Q: A tryptophan stands out among the polar side chains at this helical site. What protein is it in, and what is the binder?

A: The target is a Tetratrico peptide repeat group 5 domain-containing protein from Micrococcales, possibly just one domain of it. The binder is a nanobody. All structures and effects here are computed, not measured.

Q: These are the sequences, each numbered sequentially, without an antibody numbering scheme.

Target: MSEHDEWQAKIDAFWAEFDDSDADGCLRRMRALVAKRPAGDPEALAEWGGVHDSLGLEAEAVGPYRAALAAGLAPERAHQVTIQLASTLRNLGRTDEALELLDALDAPELA

Starting nanobody: QVQLQESGGGLVQAGGSLRLSCAASGRTSITLAMGWFRQAPGKEREFVAAIDVSSGTTYDADSVKGRFAISRDNAKNTVYLQMNSLKPEDTAVYYCAASDKLGLYSSEKRYDYWGQGTQVTVSS

This is the structural model for those sequences.
């Protein structure tokens, strides 16, 4: 099993055990997982955005999600993160930004 | 925006079967997961089953494991709940739900889009 596969297994375990009643603990554990990846790793950035999002820290999730997309995610993952980012933006009342992202997904040839 | 419409509910005797359907319409490209919840009178709404749209992985509540099965027809943007060996305790309004976020599918807070519900009544 590659180092990436081992890392992904730990990410999967983190989410299986996720309990938002201990936000500081969730952030600590995800910080440790993210630190195992190279600086700027897009998958780690996406997980960092996801943990903030899942803890109700939507404003804090936007930056990591955008950074993950900018760093280059595989197409299927980028599609999923774009949808999640748009959802987060909508929840923050940033509806025009969310619609722009979703419209680009629906018409990729114009993007 | 995703709209969800349940169908297939009704009255059935204990031990019987029903198949619920949920058709999604609107901007369905944002749907990353779909699931079923149910609410009996006087009780909190509870998770029944979910499916991850991309992987096809399914999740079932312990109370229905082995009796209910969720499935999806991607071509029709429709999910199904096959309910077998029905018990009076399964009597509830069944709600279809959709999420534009991955993971945590047993939590109703994860789902932003909900159907109107379809009644299932299991008589003894």
């Amino acid at each position: 099993m590659s180092e990436h596969d081992e890392w992904q297994a730990k990410i999967d375990a983190f989410w299986a055990e996720f309990d938002d009643s201990d936000a500081d603990g969730c952030l600590r554990r995800m910080r440790a997982l993210v630190a195992k990846r190279p600086a700027g790793d897009p998958e780690a950035l996406a997980e960092w955005g996801g943990v903030h999002d899942s803890l109700g820290l939507e404003a804090e999730a936007v930056g990591p999600y955008r950074a993950a997309l900018a760093a280059g995610l595989a197409p299927e993952r980028a599609h999923q993160v774009t949808i999640q980012l748009a959802s987060t933006l909508r929840n923050l009342g940033r509806t025009d930004e969310a619609l722009e992202l979703l419209d680009a997904l629906d018409a990729p040839e114009l993007a | 925006q995703v709209q969800l419409q349940e169908s297939g509910g009704g009255l059935v005797q204990a031990g019987g079967s029903l198949r619920l359907s949920c058709a999604a319409s609107g901007r369905t490209s944002i749907t990353l997961a779909m699931g079923w919840f149910r609410q009996a009178p006087g009780k909190e709404r509870e998770f029944v089953a979910a499916i991850d749209v991309s992987s096809g992985t399914t999740y079932d509540a312990d109370s229905v494991k082995g009796r209910f099965a969720i499935s999806r027809d991607n071509a029709k943007n429709t999910v199904y709940l096959q309910m077998n060996s029905l018990k009076p305790e399964d009597t509830a309004v069944y709600y279809c739900a959709a999420s534009d976020k991955l993971g945590l599918y047993s939590s109703e807070k994860r789902y932003d889009y909900w159907g109107q519900g379809t009644q299932v009544t299991v008589s003894s």

Each round mutates the reference, the best design so far. What do L102F and R110P together do to binding?

A: They are predicted to impair it severely. In the binder's CDR3, L102 lies against target Q80 and hydrogen-bonds to Q84 through its backbone, while R110 hydrogen-bonds to target S54. The variant has no reliable pose. Proline removes a hydrogen-bonding side chain and phenylalanine adds bulk, but their effects cannot be separated.

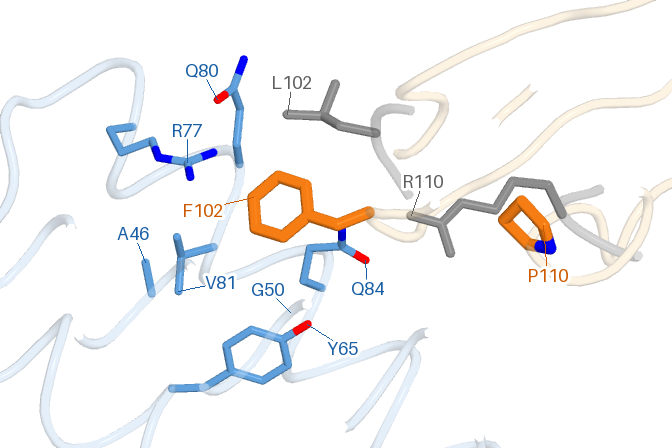
L102F and R110P near target R77, Q80 and Q84, with old side chains gray, new ones orange and target residues blue. Here and below, any dashes link polar atoms that lie close in one sampled model; a bond that most other predictions lack is treated as absent in the text.

Q: Does the binder's S54T variant gain or lose affinity?

A: It loses predicted affinity. This CDR2 serine hydrogen-bonds to target E76, whereas threonine rests against Q80. Binder D100 also stops packing against target S87. Threonine keeps the hydroxyl, but its extra methyl group may change how it sits.

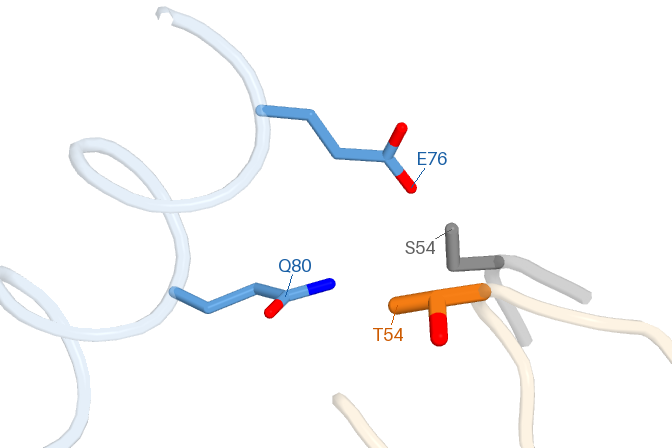
S54T with target E76 and Q80.

Q: Is D100E with L102F likely to gain or lose affinity?

A: It is likely to lose a great deal, and its placement becomes uncertain. D100, in CDR3, packs against and hydrogen-bonds to target S87 and forms a salt bridge with R90. Glutamate keeps the charge but reaches farther. L102F, beside target Q80, appears in both unsettled variants, which makes it suspect without isolating it.

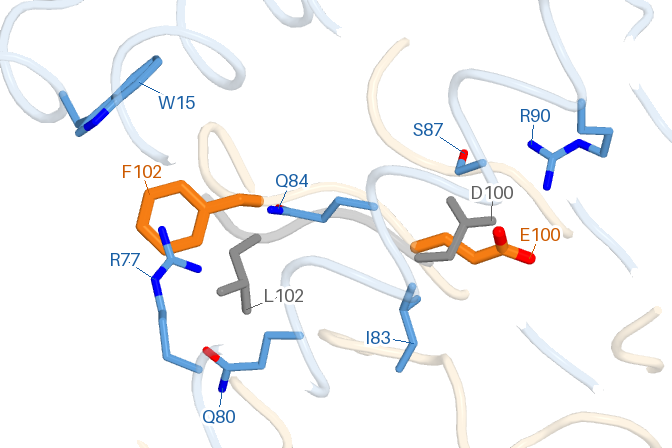
D100E and L102F laid onto the earlier pose, near target Q80, Q84, S87 and R90.

Q: True or false: D100F would cost the binder some binding.

A: True, and the predicted loss is large. The ring lies against target I83 and S87 but can form neither the hydrogen bond nor the salt bridge. Binder I30 and L32 gain packing, yet R27 loses its hold on target L102, and binder L104 leaves the tryptophan, target W15. Nonpolar contact seems a poor substitute for aspartate's polar bonds.

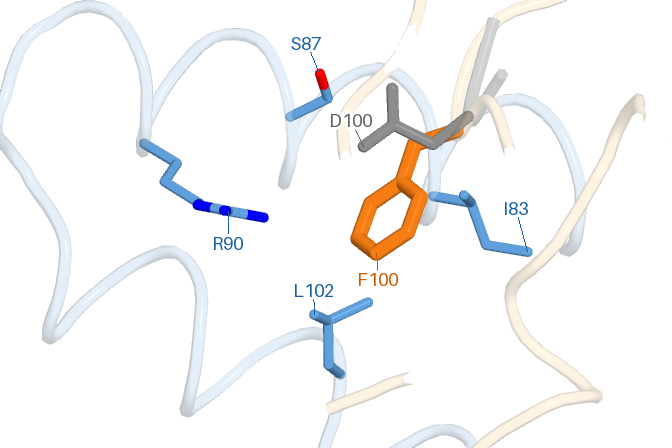
D100F with target I83, S87, R90 and L102.

Q: Does L32M with D100M do anything to binding?

A: Yes, it weakens it in the prediction. In CDR1, M32 keeps leucine's contact with target I83 and adds Q80. M100 touches I83, A86 and S87, again without the polar bonds. Binder S29 loses its hydrogen bond to target D106, and I30 leaves target L102. This fits a need for aspartate, though either mutation could contribute.

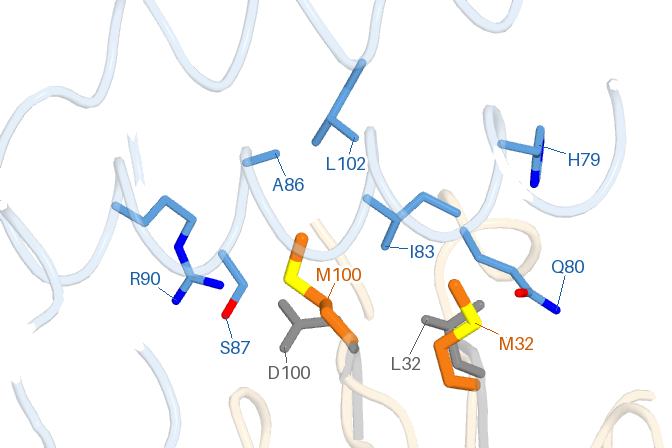
D100M and L32M among target Q80, I83, A86, S87 and R90.

Q: What do R27N and L102R do to binding?

A: They impair modelled binding, and the pose shifts. In CDR1, R27 forms salt bridges with target D103 and D106, packs against target L102 and hydrogen-bonds to its backbone. The short, neutral asparagine holds none of these. Binder R102 leaves Q80 and Q84 for target W15, E47 and S54, gaining a salt bridge but nearing the positive R77. Binder S29 and I30 lose their original partners too, so the new contacts apparently do not make up for the old.

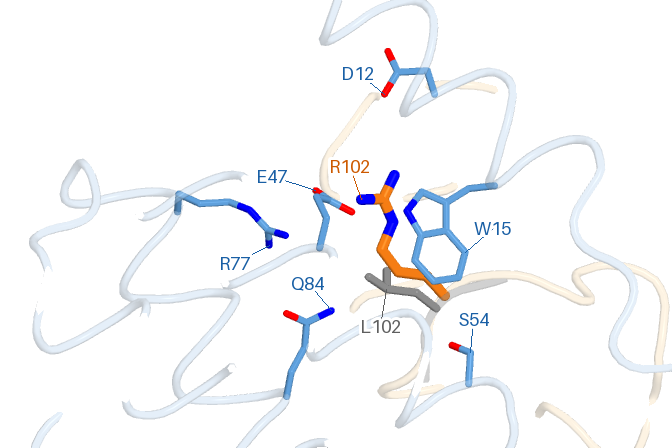
L102R near target W15, E47, S54 and R77, with the old binder laid onto the new pose.

Q: Does S54D gain or lose affinity?

A: Neither; predicted affinity is about the same, so the reference stays. The binder trades its hydrogen bond to target E76 for one to Q80. The E76 bond therefore looks replaceable, and threonine may fare worse because it only packs against Q80.

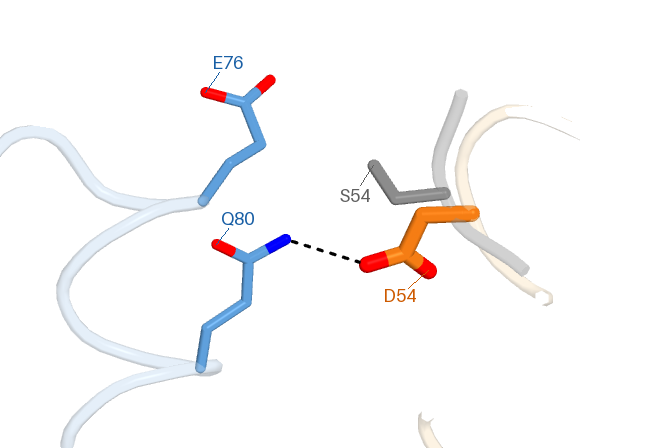
S54D with target E76 and Q80.

Q: Is the binder's L102M likely to gain or lose affinity?

A: Likely neither, and it is not carried forward. Methionine preserves the contact with target Q80 and the backbone hydrogen bond to Q84, adding some packing against Q84. A flexible side chain of about leucine's size appears to fit equally well.

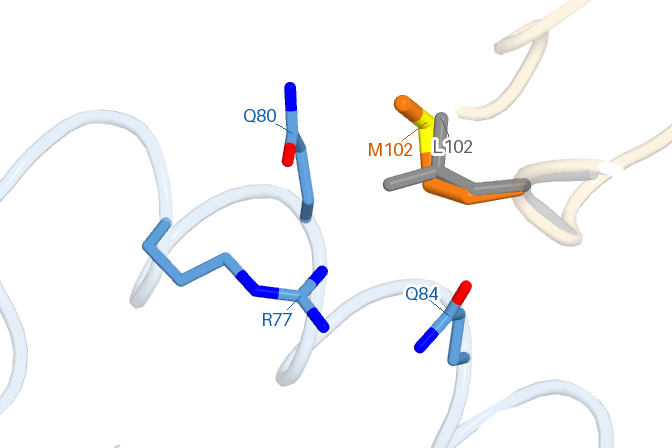
L102M with target R77, Q80 and Q84.

Q: True or false: L32M with L104K would cost binding.

A: True; much of the predicted binding goes, and no dependable pose emerges. Binder L32 ordinarily meets target I83, while L104 in CDR3 nestles against W15 and F18. Putting a charge on that aromatic patch is a plausible cause, but lysine is not tested alone.

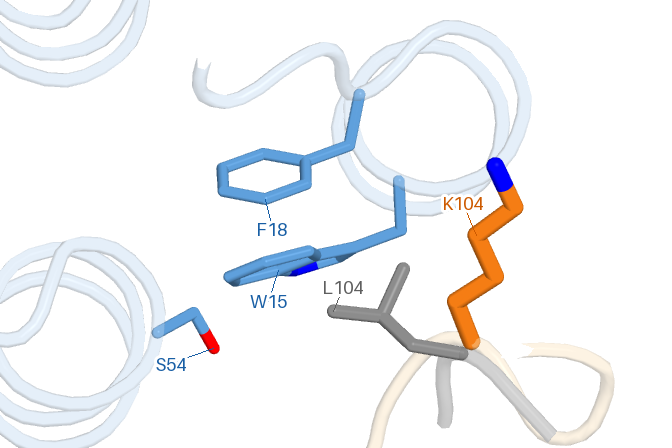
L104K laid onto the earlier pose, near target W15, F18 and S54.

Q: Does V53W do anything to binding?

A: Yes, it is predicted to strengthen it, and this variant becomes the reference. Neither valine nor tryptophan at this CDR2 position touches the target consistently, so the contacts do not explain the gain.

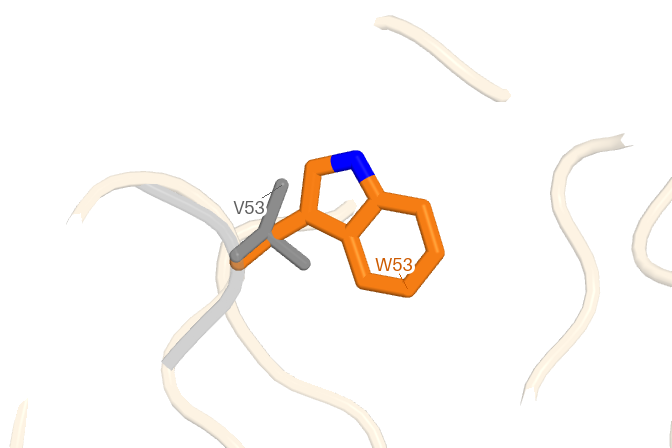
V53W, with no target residue close enough to be drawn.

Q: What does R110Y do to binding?

A: It sharply impairs predicted binding. Arginine's hydrogen bond to target S54 disappears, and tyrosine finds no lasting partner. Binder L32 picks up Q80, while L104 loses W15 and meets target S54. R110 may help hold CDR3 in position over the aromatic patch.

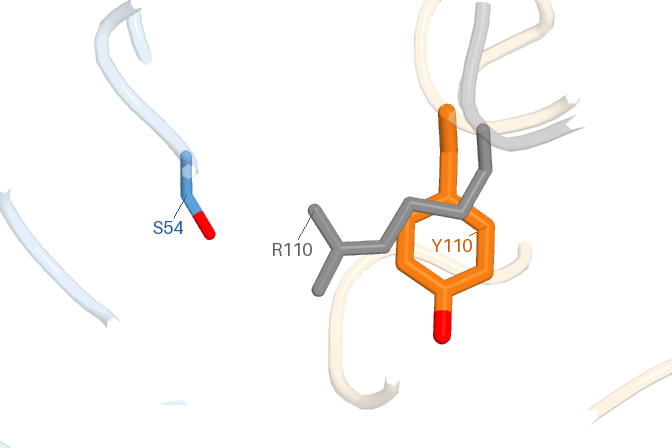
R110Y with target S54.

Q: Does the binder gain or lose affinity with L32T and S54Y?

A: It is predicted to lose heavily, with no trustworthy pose. Threonine offers target I83 less nonpolar surface than leucine does, and tyrosine puts a large ring where serine sits near E76. Either could be responsible.

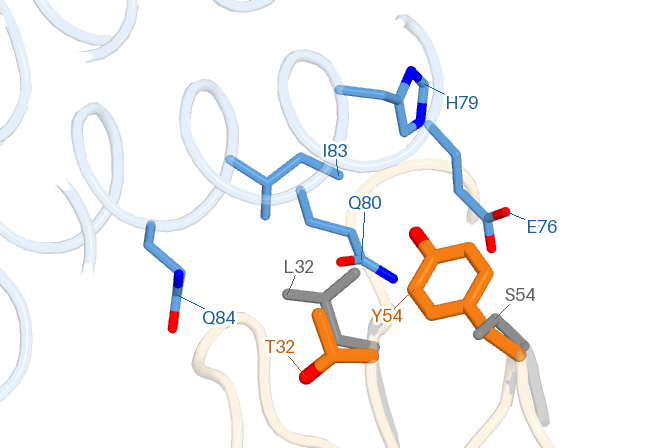
S54Y and L32T laid onto the earlier pose, near target E76, Q80 and I83.

Q: Is G103R likely to gain or lose affinity?

A: It is likely to gain, and it joins V53W in the reference. This CDR3 glycine makes no persistent contact. Arginine lies against target W15 and forms a salt bridge with E47, its long chain and charged tip suiting an aromatic ring beside an acid. R102 reaches the same pair in the earlier R27N and L102R variant, but position 103 does so without sacrificing an existing side-chain contact.

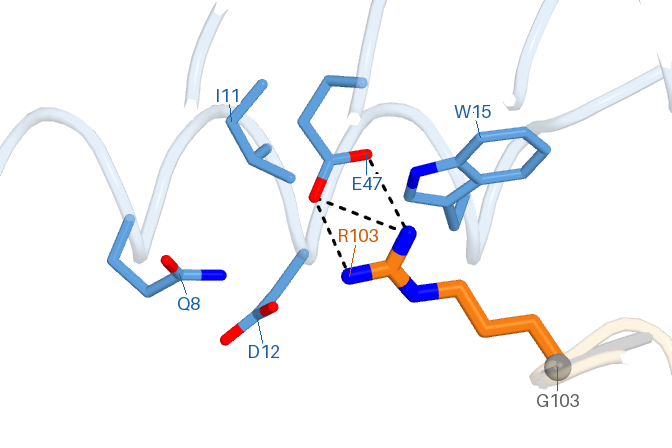
G103R with target W15, E47 and nearby Q8, I11 and D12.

Q: True or false: R103P would cost binding.

A: True, the computed loss is large. Proline still touches target W15 but cannot pair with E47, and binder L102 stops packing against Q84. New salt bridges from binder K101 to target E58 and binder K109 to target D20 do not compensate. Touching W15 seems insufficient: the charge may matter, and proline may also distort the loop.

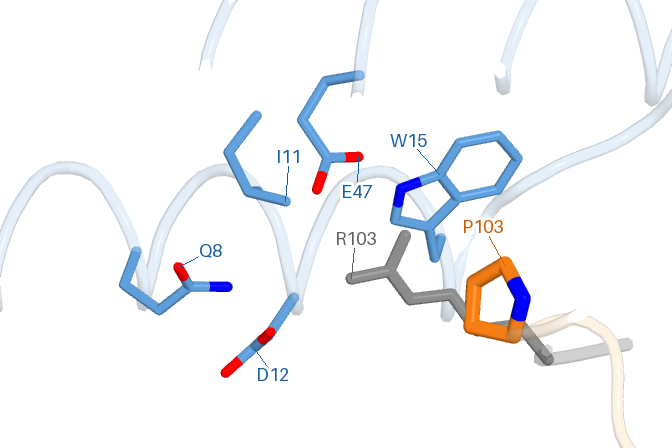
R103P with target W15, E47 and nearby Q8, I11 and D12.

Q: Does R27F with I30Y do anything to binding?

A: Yes, it greatly weakens it in the model. In CDR1, Y30 expands isoleucine's contact with target L102 to include I83, L105 and D106, hydrogen-bonding to D106 and the L102 backbone. But F27 keeps none of arginine's contacts, binder S29 loses D106, and binder R103 lies near the like-charged target R77. Both variants lacking R27 fare worse, suggesting that its salt bridges matter, although each carries a second mutation.

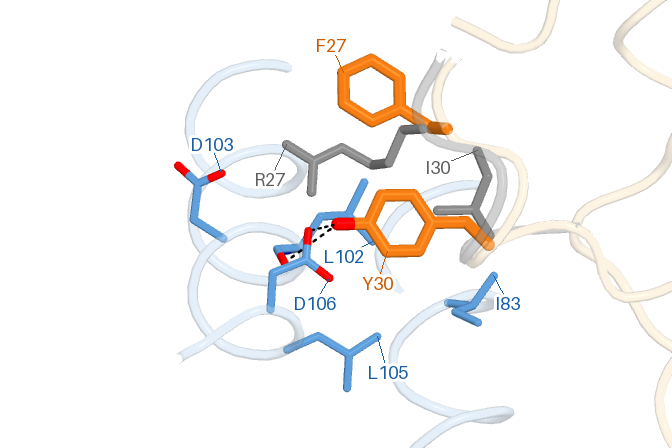
I30Y and R27F with target I83, L102, D103, L105 and D106.

Q: What do T31I and D112A do to binding?

A: They enhance predicted binding, and both enter the reference. Position 31, in CDR1, has no steady partner before or after. In CDR3, alanine gives up D112's salt bridge to target R90, which still pairs with binder D100. The contacts do not explain the improvement, and neither mutation can be credited alone.

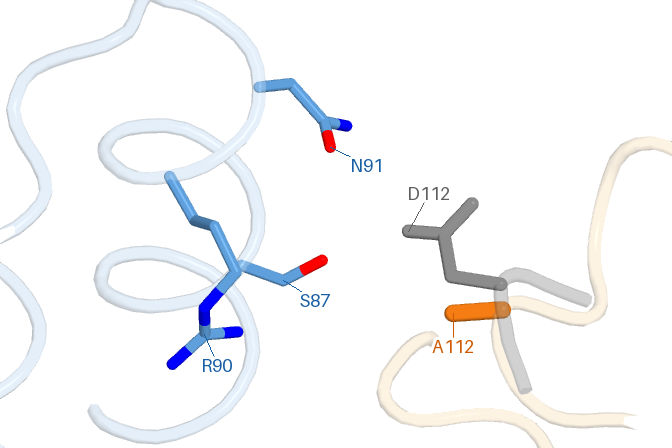
D112A near target S87, R90 and N91.

Q: Which design is best overall?

A: The one carrying T31I, V53W, G103R and D112A. It is predicted to bind far better than the starting nanobody, with a confidently modelled interface.

Final sequence: QVQLQESGGGLVQAGGSLRLSCAASGRTSIILAMGWFRQAPGKEREFVAAIDWSSGTTYDADSVKGRFAISRDNAKNTVYLQMNSLKPEDTAVYYCAASDKLRLYSSEKRYAYWGQGTQVTVSS

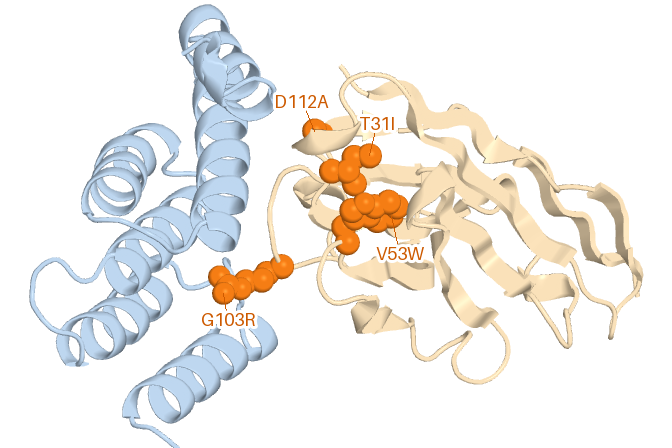
The final complex, with the target pale blue, the binder pale orange and side chains that differ from the start as orange spheres.

Q: What does this target want from a binder?

A: The predictions favor a CDR3 that matches charges and covers the aromatic patch. That means aspartate at binder position 100 for target S87 and R90, leucine or methionine at 102 for Q80 and Q84, and arginine at 103 for W15 and E47, even with R77 nearby. Leucine at 104 covers W15 and F18, and arginine at 110 bonds to target S54. Binder K101 pairs with target D53, though no round tests it.

In CDR1, they favor keeping R27 and S29 at the acidic patch around target D106, with nonpolar I30 and L32 against target L102 and I83. Binder position 54 accepts serine or aspartate. W53 and the I31 and A112 pair are favored for reasons the contacts leave open.

The clearest things to avoid are phenylalanine at binder position 100, proline at 103, tyrosine at 110 and, less severely, threonine at 54. Replacing R27, or putting phenylalanine at 102 or lysine at 104, looks risky on the evidence of paired mutations only. Extra packing repeatedly fails to make up for a lost salt bridge, yet the bridge from D112 appears dispensable.